Student: The surface this nanobody covers on the tail terminator protein is a patch of helices and neighbouring loops.

The target sequence is: MPSTRERVLQAVADLLKTALPQAAHSRNEVKPQIIPAGGFVNVDDGDPGEPEVTLNPTTYIFSHEIPVEVAANGTRSLSAEARLDAMLQAIGTAVAADRTLGGLCDYLLVSAATTEPLTAEGAPVSRAALIGITAVYGTPDPLN

The starting nanobody, numbered sequentially rather than by an antibody scheme, is: EVQLVESGGGLVQAGGSLRLSCVASGIDVENSLMAWYRQPPGNERDWVATIVGNLLSYADSVKGRFTVSRDNAKNTLYLQMNSLEPEDTATYYCWDFAGDIWGQGTLVTVSS

The predicted pose of the binder on its target:
Amino acid sequence: MPSTRERVLQAVADLLKTALPQAAHSRNEVKPQIIPAGGFVNVDDGDPGEPEVTLNPTTYIFSHEIPVEVAANGTRSLSAEARLDAMLQAIGTAVAADRTLGGLCDYLLVSAATTEPLTAEGAPVSRAALIGITAVYGTPDPLN
Amino acid sequence: EVQLVESGGGLVQAGGSLRLSCVASGIDVENSLMAWYRQPPGNERDWVATIVGNLLSYADSVKGRFTVSRDNAKNTLYLQMNSLEPEDTATYYCWDFAGDIWGQGTLVTVSS
């Protein structure tokens, strides 16, 4: 049985796949130089950080920051900005529909996006966003 | 290749209803991010609604009046438009994100 941390990470990745089934999805990867036509989403494991610990019973409470990178190409019809925005809205809607990952966590928070152009010689105009999904969860054993 | 064909447009009186269809080929509507847009005469193309998976979103101007749905067996996207107003007059397009494919559009005219 995977650890609580791993189950949360898997559930976040699955939520993103459900939100954006047309996109290429990855975990702990570097984005490709050429962004696929359906867009690109990468979930990094991120950093659970230092937990808050409560007693009676002992519980470790993490605010686990999970970086998510989202990227889209511009097209003749719509800019990279507009296409990226559509992907970000779909993610926001998916998180709003399931803020507890089916009870695996107490809640999810989504950070504001920071965006930047992707510059690669010979590549189409594209844009990426870095968002943070923070999952707040408790466990009696931080390694299990 | 991907093709999208809209139909169901026409002339309707204010307060009336229409259902638009978008028949897709070359993609699976169930696993696509798709949207409806509209272009009023002499204006820019405006976003109306998006469907991806089980998630739906709508422009504020159409919430409560318009509903997007799909029939996966027919590979068809629908836009049910109720309580139509003259400002809903536009050419309506369906759109596929991944292919950046637009249909040719279907004209909806709402008379007062």

How do they meet?

Tutor: All structures and binding effects here are computed, not measured. The binder's CDR1 touches target Q22, CDR2 lies against target A19, P21, T93 and A94, and CDR3 reaches from target Q22 to the loop around S77. Each variant builds on the best design so far, called the reference, and is compared with it.

Student: Binder G53, in CDR2, makes no steady contact. What does G53N do?

Tutor: It brings a predicted gain and becomes the reference. The asparagine rests against target T18 and hydrogen-bonds to its backbone, probably adding an anchor that glycine, with no side chain, cannot offer.

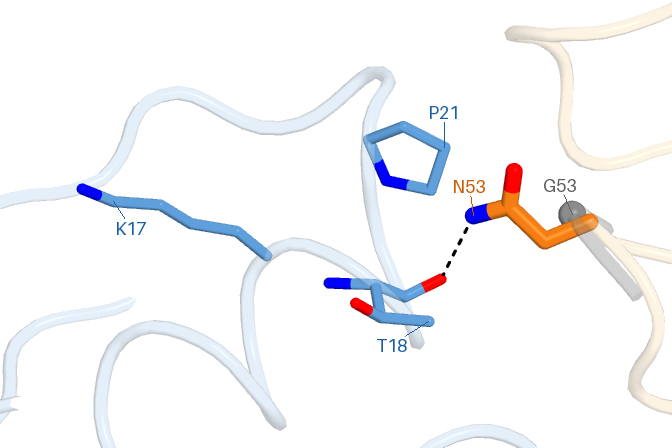
G53N near target K17, T18 and P21, with the old residue gray, the new side chain orange and target residues blue. The close-ups each come from a single predicted structure, whose polar contacts are dashed; the discussion ignores those that don't recur across predictions.

Student: L33R/N53R replaces that asparagine and the CDR1 leucine touching target Q22. What follows?

Tutor: A large predicted loss, with no reliable placement of the binder. Two long, positive side chains may fit poorly here, but their effects cannot be separated.

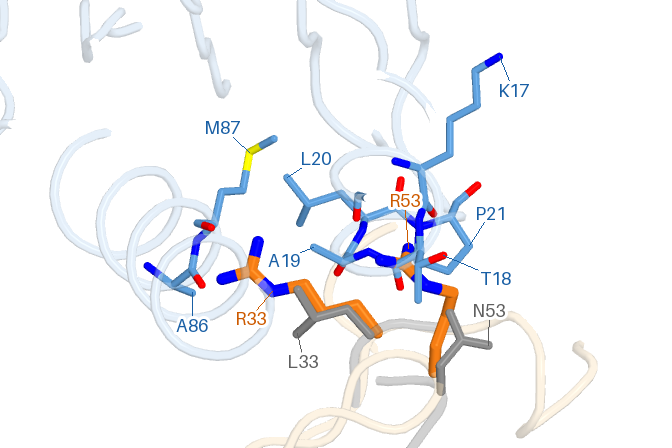
L33R/N53R laid onto the reference pose, near target T18, P21, A86 and M87.

Student: And N31E/L55F? Binder N31 in CDR1 grazes target P21 and Q22, while binder L55 in CDR2 sits against target A19, T93 and A94.

Tutor: The prediction is essentially unchanged, so the reference stays. The glutamate remains peripheral, and the phenylalanine keeps leucine's partners while adding target T18. This helical patch seems to accept a larger hydrophobic group without obvious benefit.

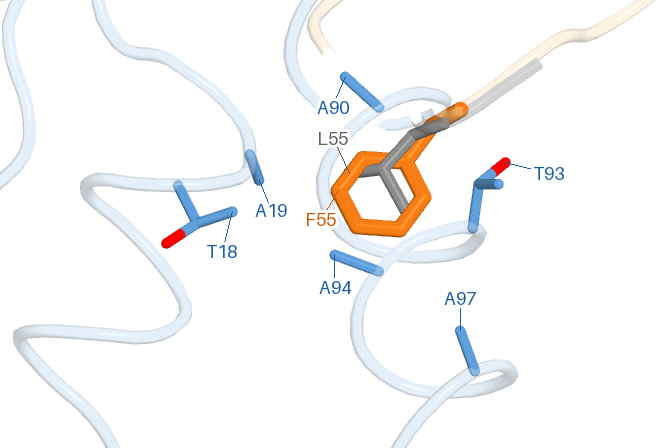
L55F beside target T18, A19, T93 and A94.

Student: L55I/D100A changes the same leucine and CDR3's D100, which hydrogen-bonds to target T75 and S77. How does it fare?

Tutor: The predicted loss is large, and the binding position becomes uncertain. Alanine cannot make those side-chain hydrogen bonds, and isoleucine branches closer to the backbone than leucine. Either could be responsible.

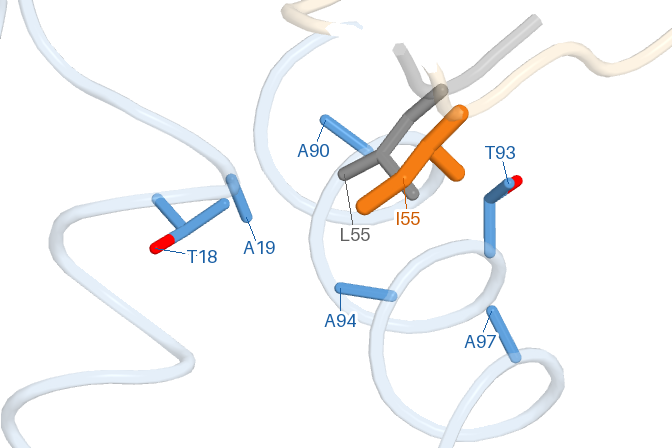
L55I with target A19, A90, T93 and A94.

Student: What if D100H alone replaces that partner of target T75 and S77?

Tutor: That also gives a large predicted loss, with no dependable pose, so this position matters by itself. Histidine is bulkier and lacks the negative charge, and either difference might unsettle the fit against the loop.

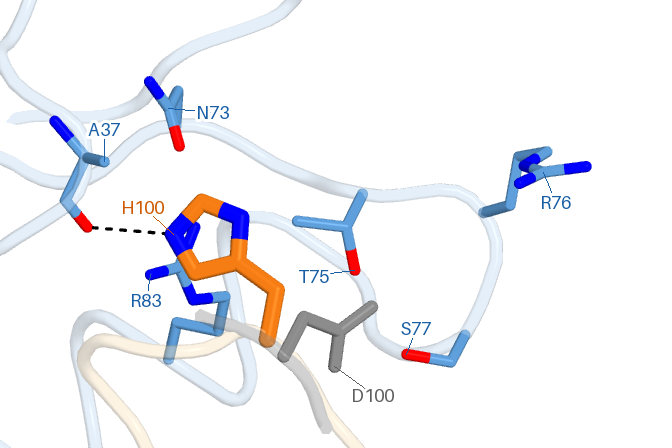
D100H near target T75, R76, S77 and R83.

Student: And D100S, a smaller replacement facing the same loop?

Tutor: Again, a large predicted loss. Serine still hydrogen-bonds to target T75 and S77, but other contacts shift: target S77 gains a hydrogen bond from binder W95 and loses one from binder W102, while binder L55 leaves target A19. With target R76 and R83 nearby, aspartate's charge may be what is missing, though that is an inference.

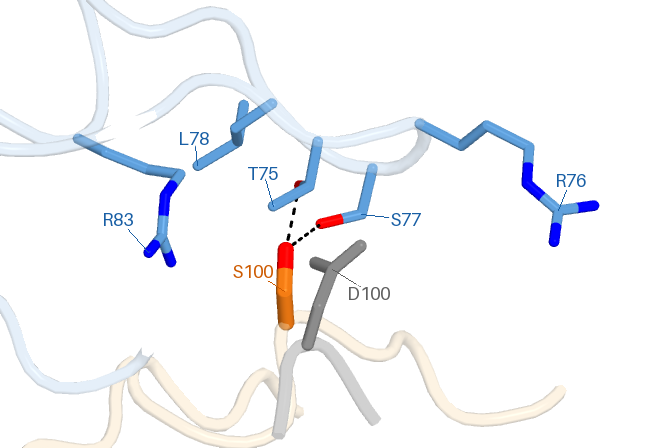
D100S with target T75, R76, S77, L78 and R83.

Student: Binder S57 in CDR2 only brushes target T93, and binder A98 in CDR3 touches target Q22. What comes of S57L/A98K?

Tutor: A predicted gain, and both substitutions enter the reference. Leucine lies against target Q89 and T93, while lysine keeps target Q22 and reaches A37 and G38, although binder F97 loses its contact with target Q22. The longer side chains plausibly cover more surface, but neither can take the credit alone.

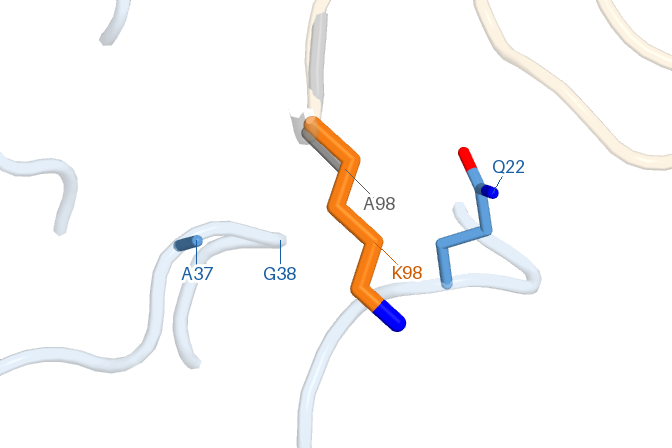
A98K beside target Q22, A37 and G38.

Student: Binder L56, in CDR2, hardly meets target T93. Does L56T matter?

Tutor: The prediction stays about level, and the reference is kept. Threonine is just as marginal a contact, which suggests this side chain contributes little to the interface.

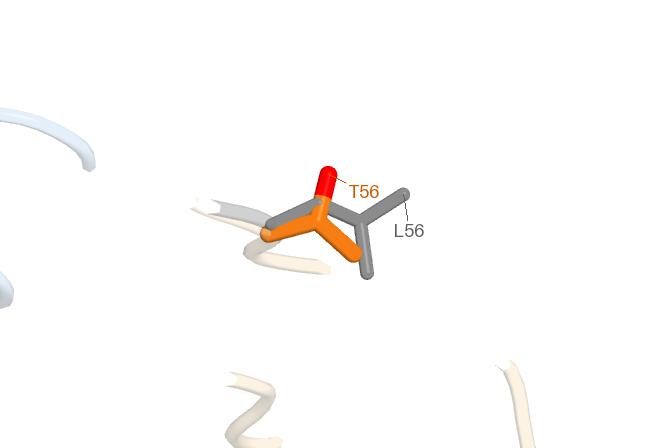
L56T, with no target residue close enough to draw.

Student: M34I/L56T pairs that substitution with one at CDR1's M34, which has no steady target contact. What happens?

Tutor: This pair yields a predicted gain and is carried forward. Since L56T alone is neutral, M34I appears to make the difference, at least alongside threonine. Neither residue gains a contact, but binder W95 now meets target R83, and binder F97 regains target Q22. Position 34 usually points into a nanobody's core, so isoleucine may adjust the loops from beneath.

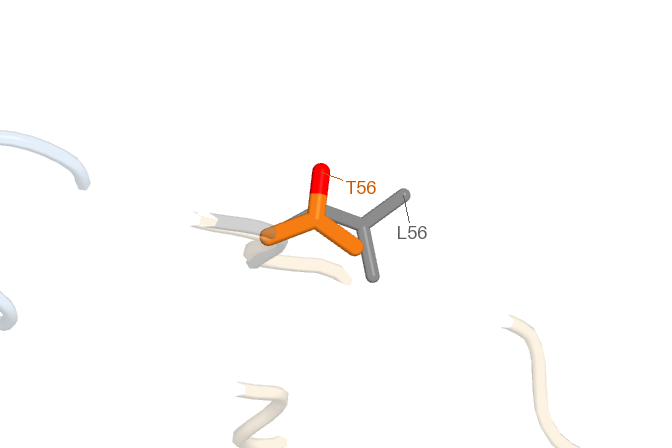
L56T within M34I/L56T, with no target residue near enough to show.

Student: What about L33A/L57A? The first leucine touches target Q22, the second target Q89 and T93.

Tutor: The result is a large predicted loss. Binder A33 still reaches target Q22, but binder A57 merely skims target T93. Binder V52 also loses target A19, and binder L55 trades target T93 for T18. Shortening both leucines probably loosens the packing, with each one's share unknown.

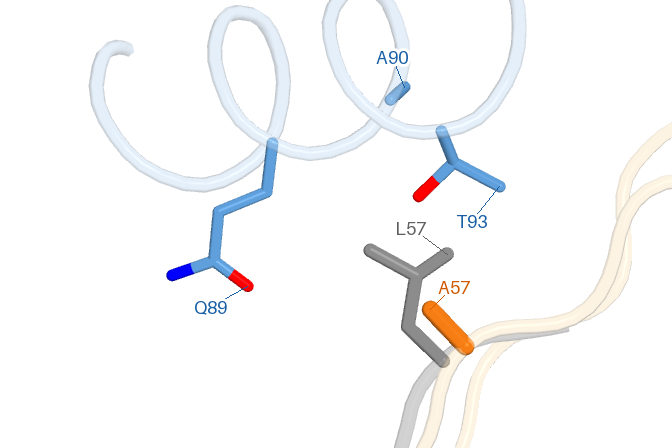
L57A facing target Q89, A90 and T93.

Student: T56I/L57S changes the threonine grazing target T93 and the leucine against target Q89 and T93. Where does that lead?

Tutor: To a predicted loss. Both new residues make only glancing contact, and binder L55 slips off target A19. Position 56 accepts leucine or threonine, so removing the leucine at 57 is the likelier cause, though it is not isolated.

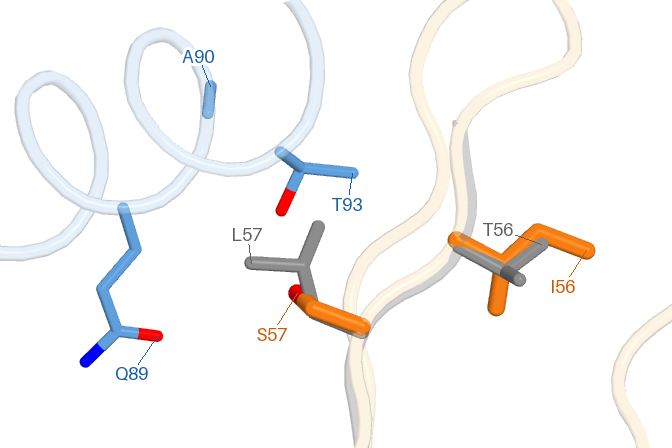
T56I/L57S near target Q89, A90 and T93.

Student: How does L33F/N53F compare, replacing the binder's partners for target Q22 and T18?

Tutor: It shows a large predicted loss. Binder F33 reaches target L20 and A86 and makes a backbone hydrogen bond to target Q22. Binder F53 touches target T18 but cannot supply asparagine's hydrogen bond. Meanwhile, binder V52 and F97 lose target A19 and Q22, respectively. The missing bond or the bulk of the rings could explain it.

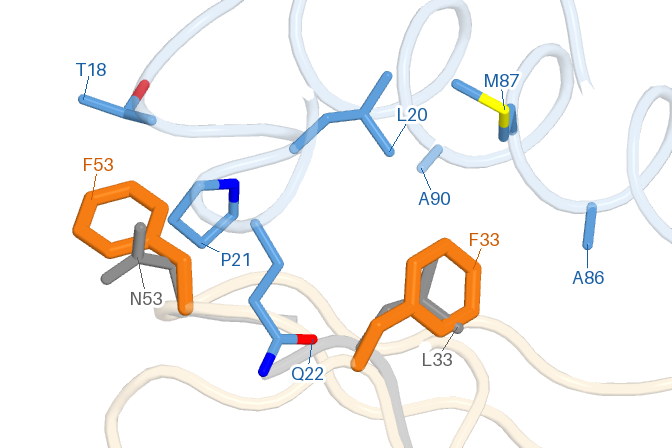
L33F/N53F with target T18, L20, Q22 and A86.

Student: And L33I/N53R, at those same contacts with target Q22 and T18?

Tutor: Another large predicted loss, and no pose is trustworthy enough to read contacts from. Both variants containing N53R behave this way, which casts suspicion on arginine, but both also replace binder L33.

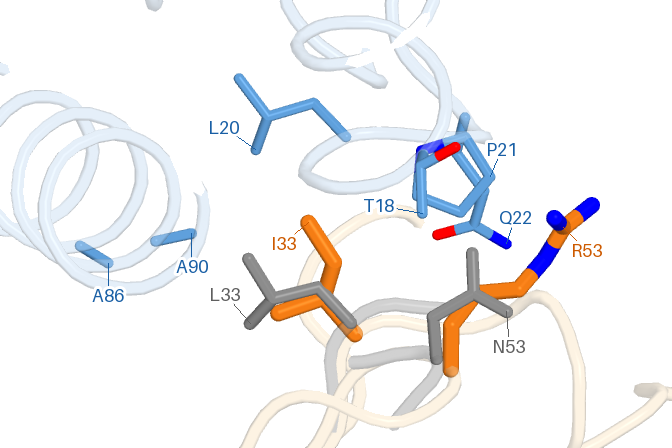
L33I/N53R near target T18, P21, Q22 and A86.

Student: What does D100T do in place of the aspartate bonded to target T75 and S77?

Tutor: It produces a large predicted loss and leaves the binder's placement unresolved. Threonine, serine and histidine differ in size and can all form hydrogen bonds, yet none replaces aspartate. That fits a need for its charge, its geometry or both.

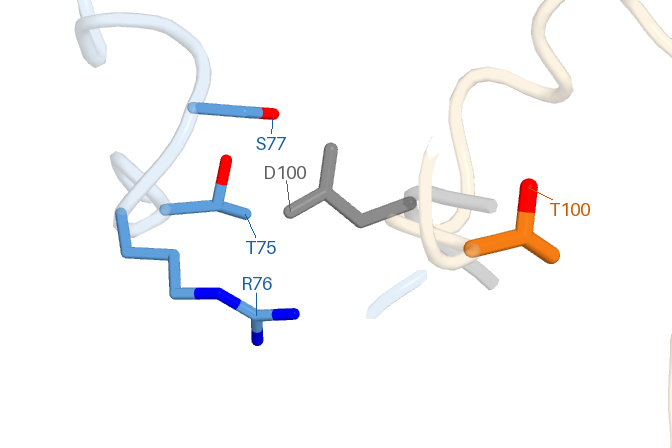
D100T laid onto the reference pose, beside target T75, R76 and S77.

Student: L55P/L57R replaces the leucines covering target A19, Q89, T93 and A94. What is the effect?

Tutor: A large loss is predicted, without a credible bound arrangement. Proline restricts the backbone and may distort CDR2, while arginine puts a charge where leucine packs. Either may contribute, and the reference stands.

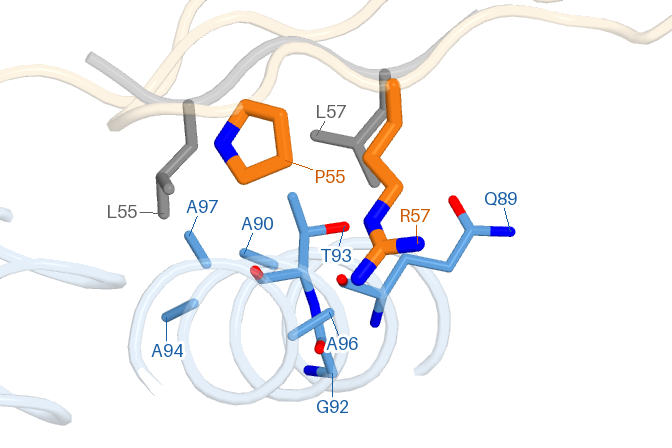
L55P/L57R laid onto the reference pose, near target Q89, A90, T93 and A94.

Student: Which design is best overall?

Tutor: The one carrying M34I/G53N/L56T/S57L/A98K, a large predicted gain over the start, with a confidently modelled interface.

Its sequence is: EVQLVESGGGLVQAGGSLRLSCVASGIDVENSLIAWYRQPPGNERDWVATIVNNLTLYADSVKGRFTVSRDNAKNTLYLQMNSLEPEDTATYYCWDFKGDIWGQGTLVTVSS

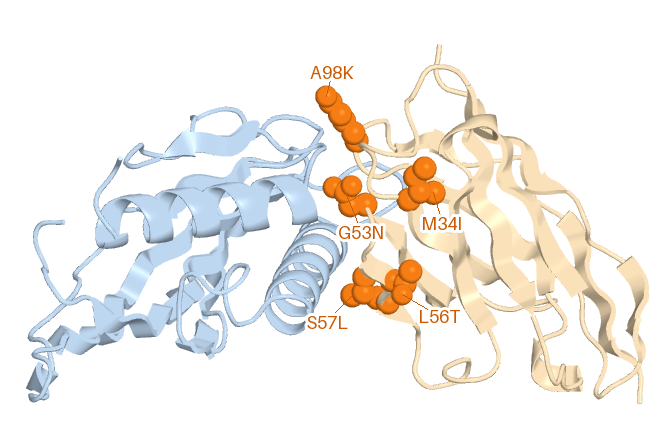
The whole final complex, with the target pale blue, the binder pale orange and side chains that differ from the start as orange spheres.

Student: So what does this target want from a binder?

Tutor: Most clearly, the predictions favor aspartate at binder position 100, hydrogen-bonded to target T75 and S77. Around it, binder W95 and W102 cover target L78, and binder F97 contacts target Q22, G38, R83 and M87, though no variant tests these aromatic residues.

In CDR2, they favor asparagine at 53 for the backbone of target T18, and hydrophobic side chains at 55 and 57 against the helices. Leucine serves at both, phenylalanine appears tolerated at 55, and 56 seems permissive. They also favor isoleucine at 34, probably as internal support. Leucine at 33 and lysine at 98 suit the region around target Q22, on evidence from paired substitutions only.

They argue against replacing binder D100, even with another polar residue. With less certainty about individual blame, they also disfavor small residues or arginine at 57, proline at 55, and bulky replacements at 33 and 53 together.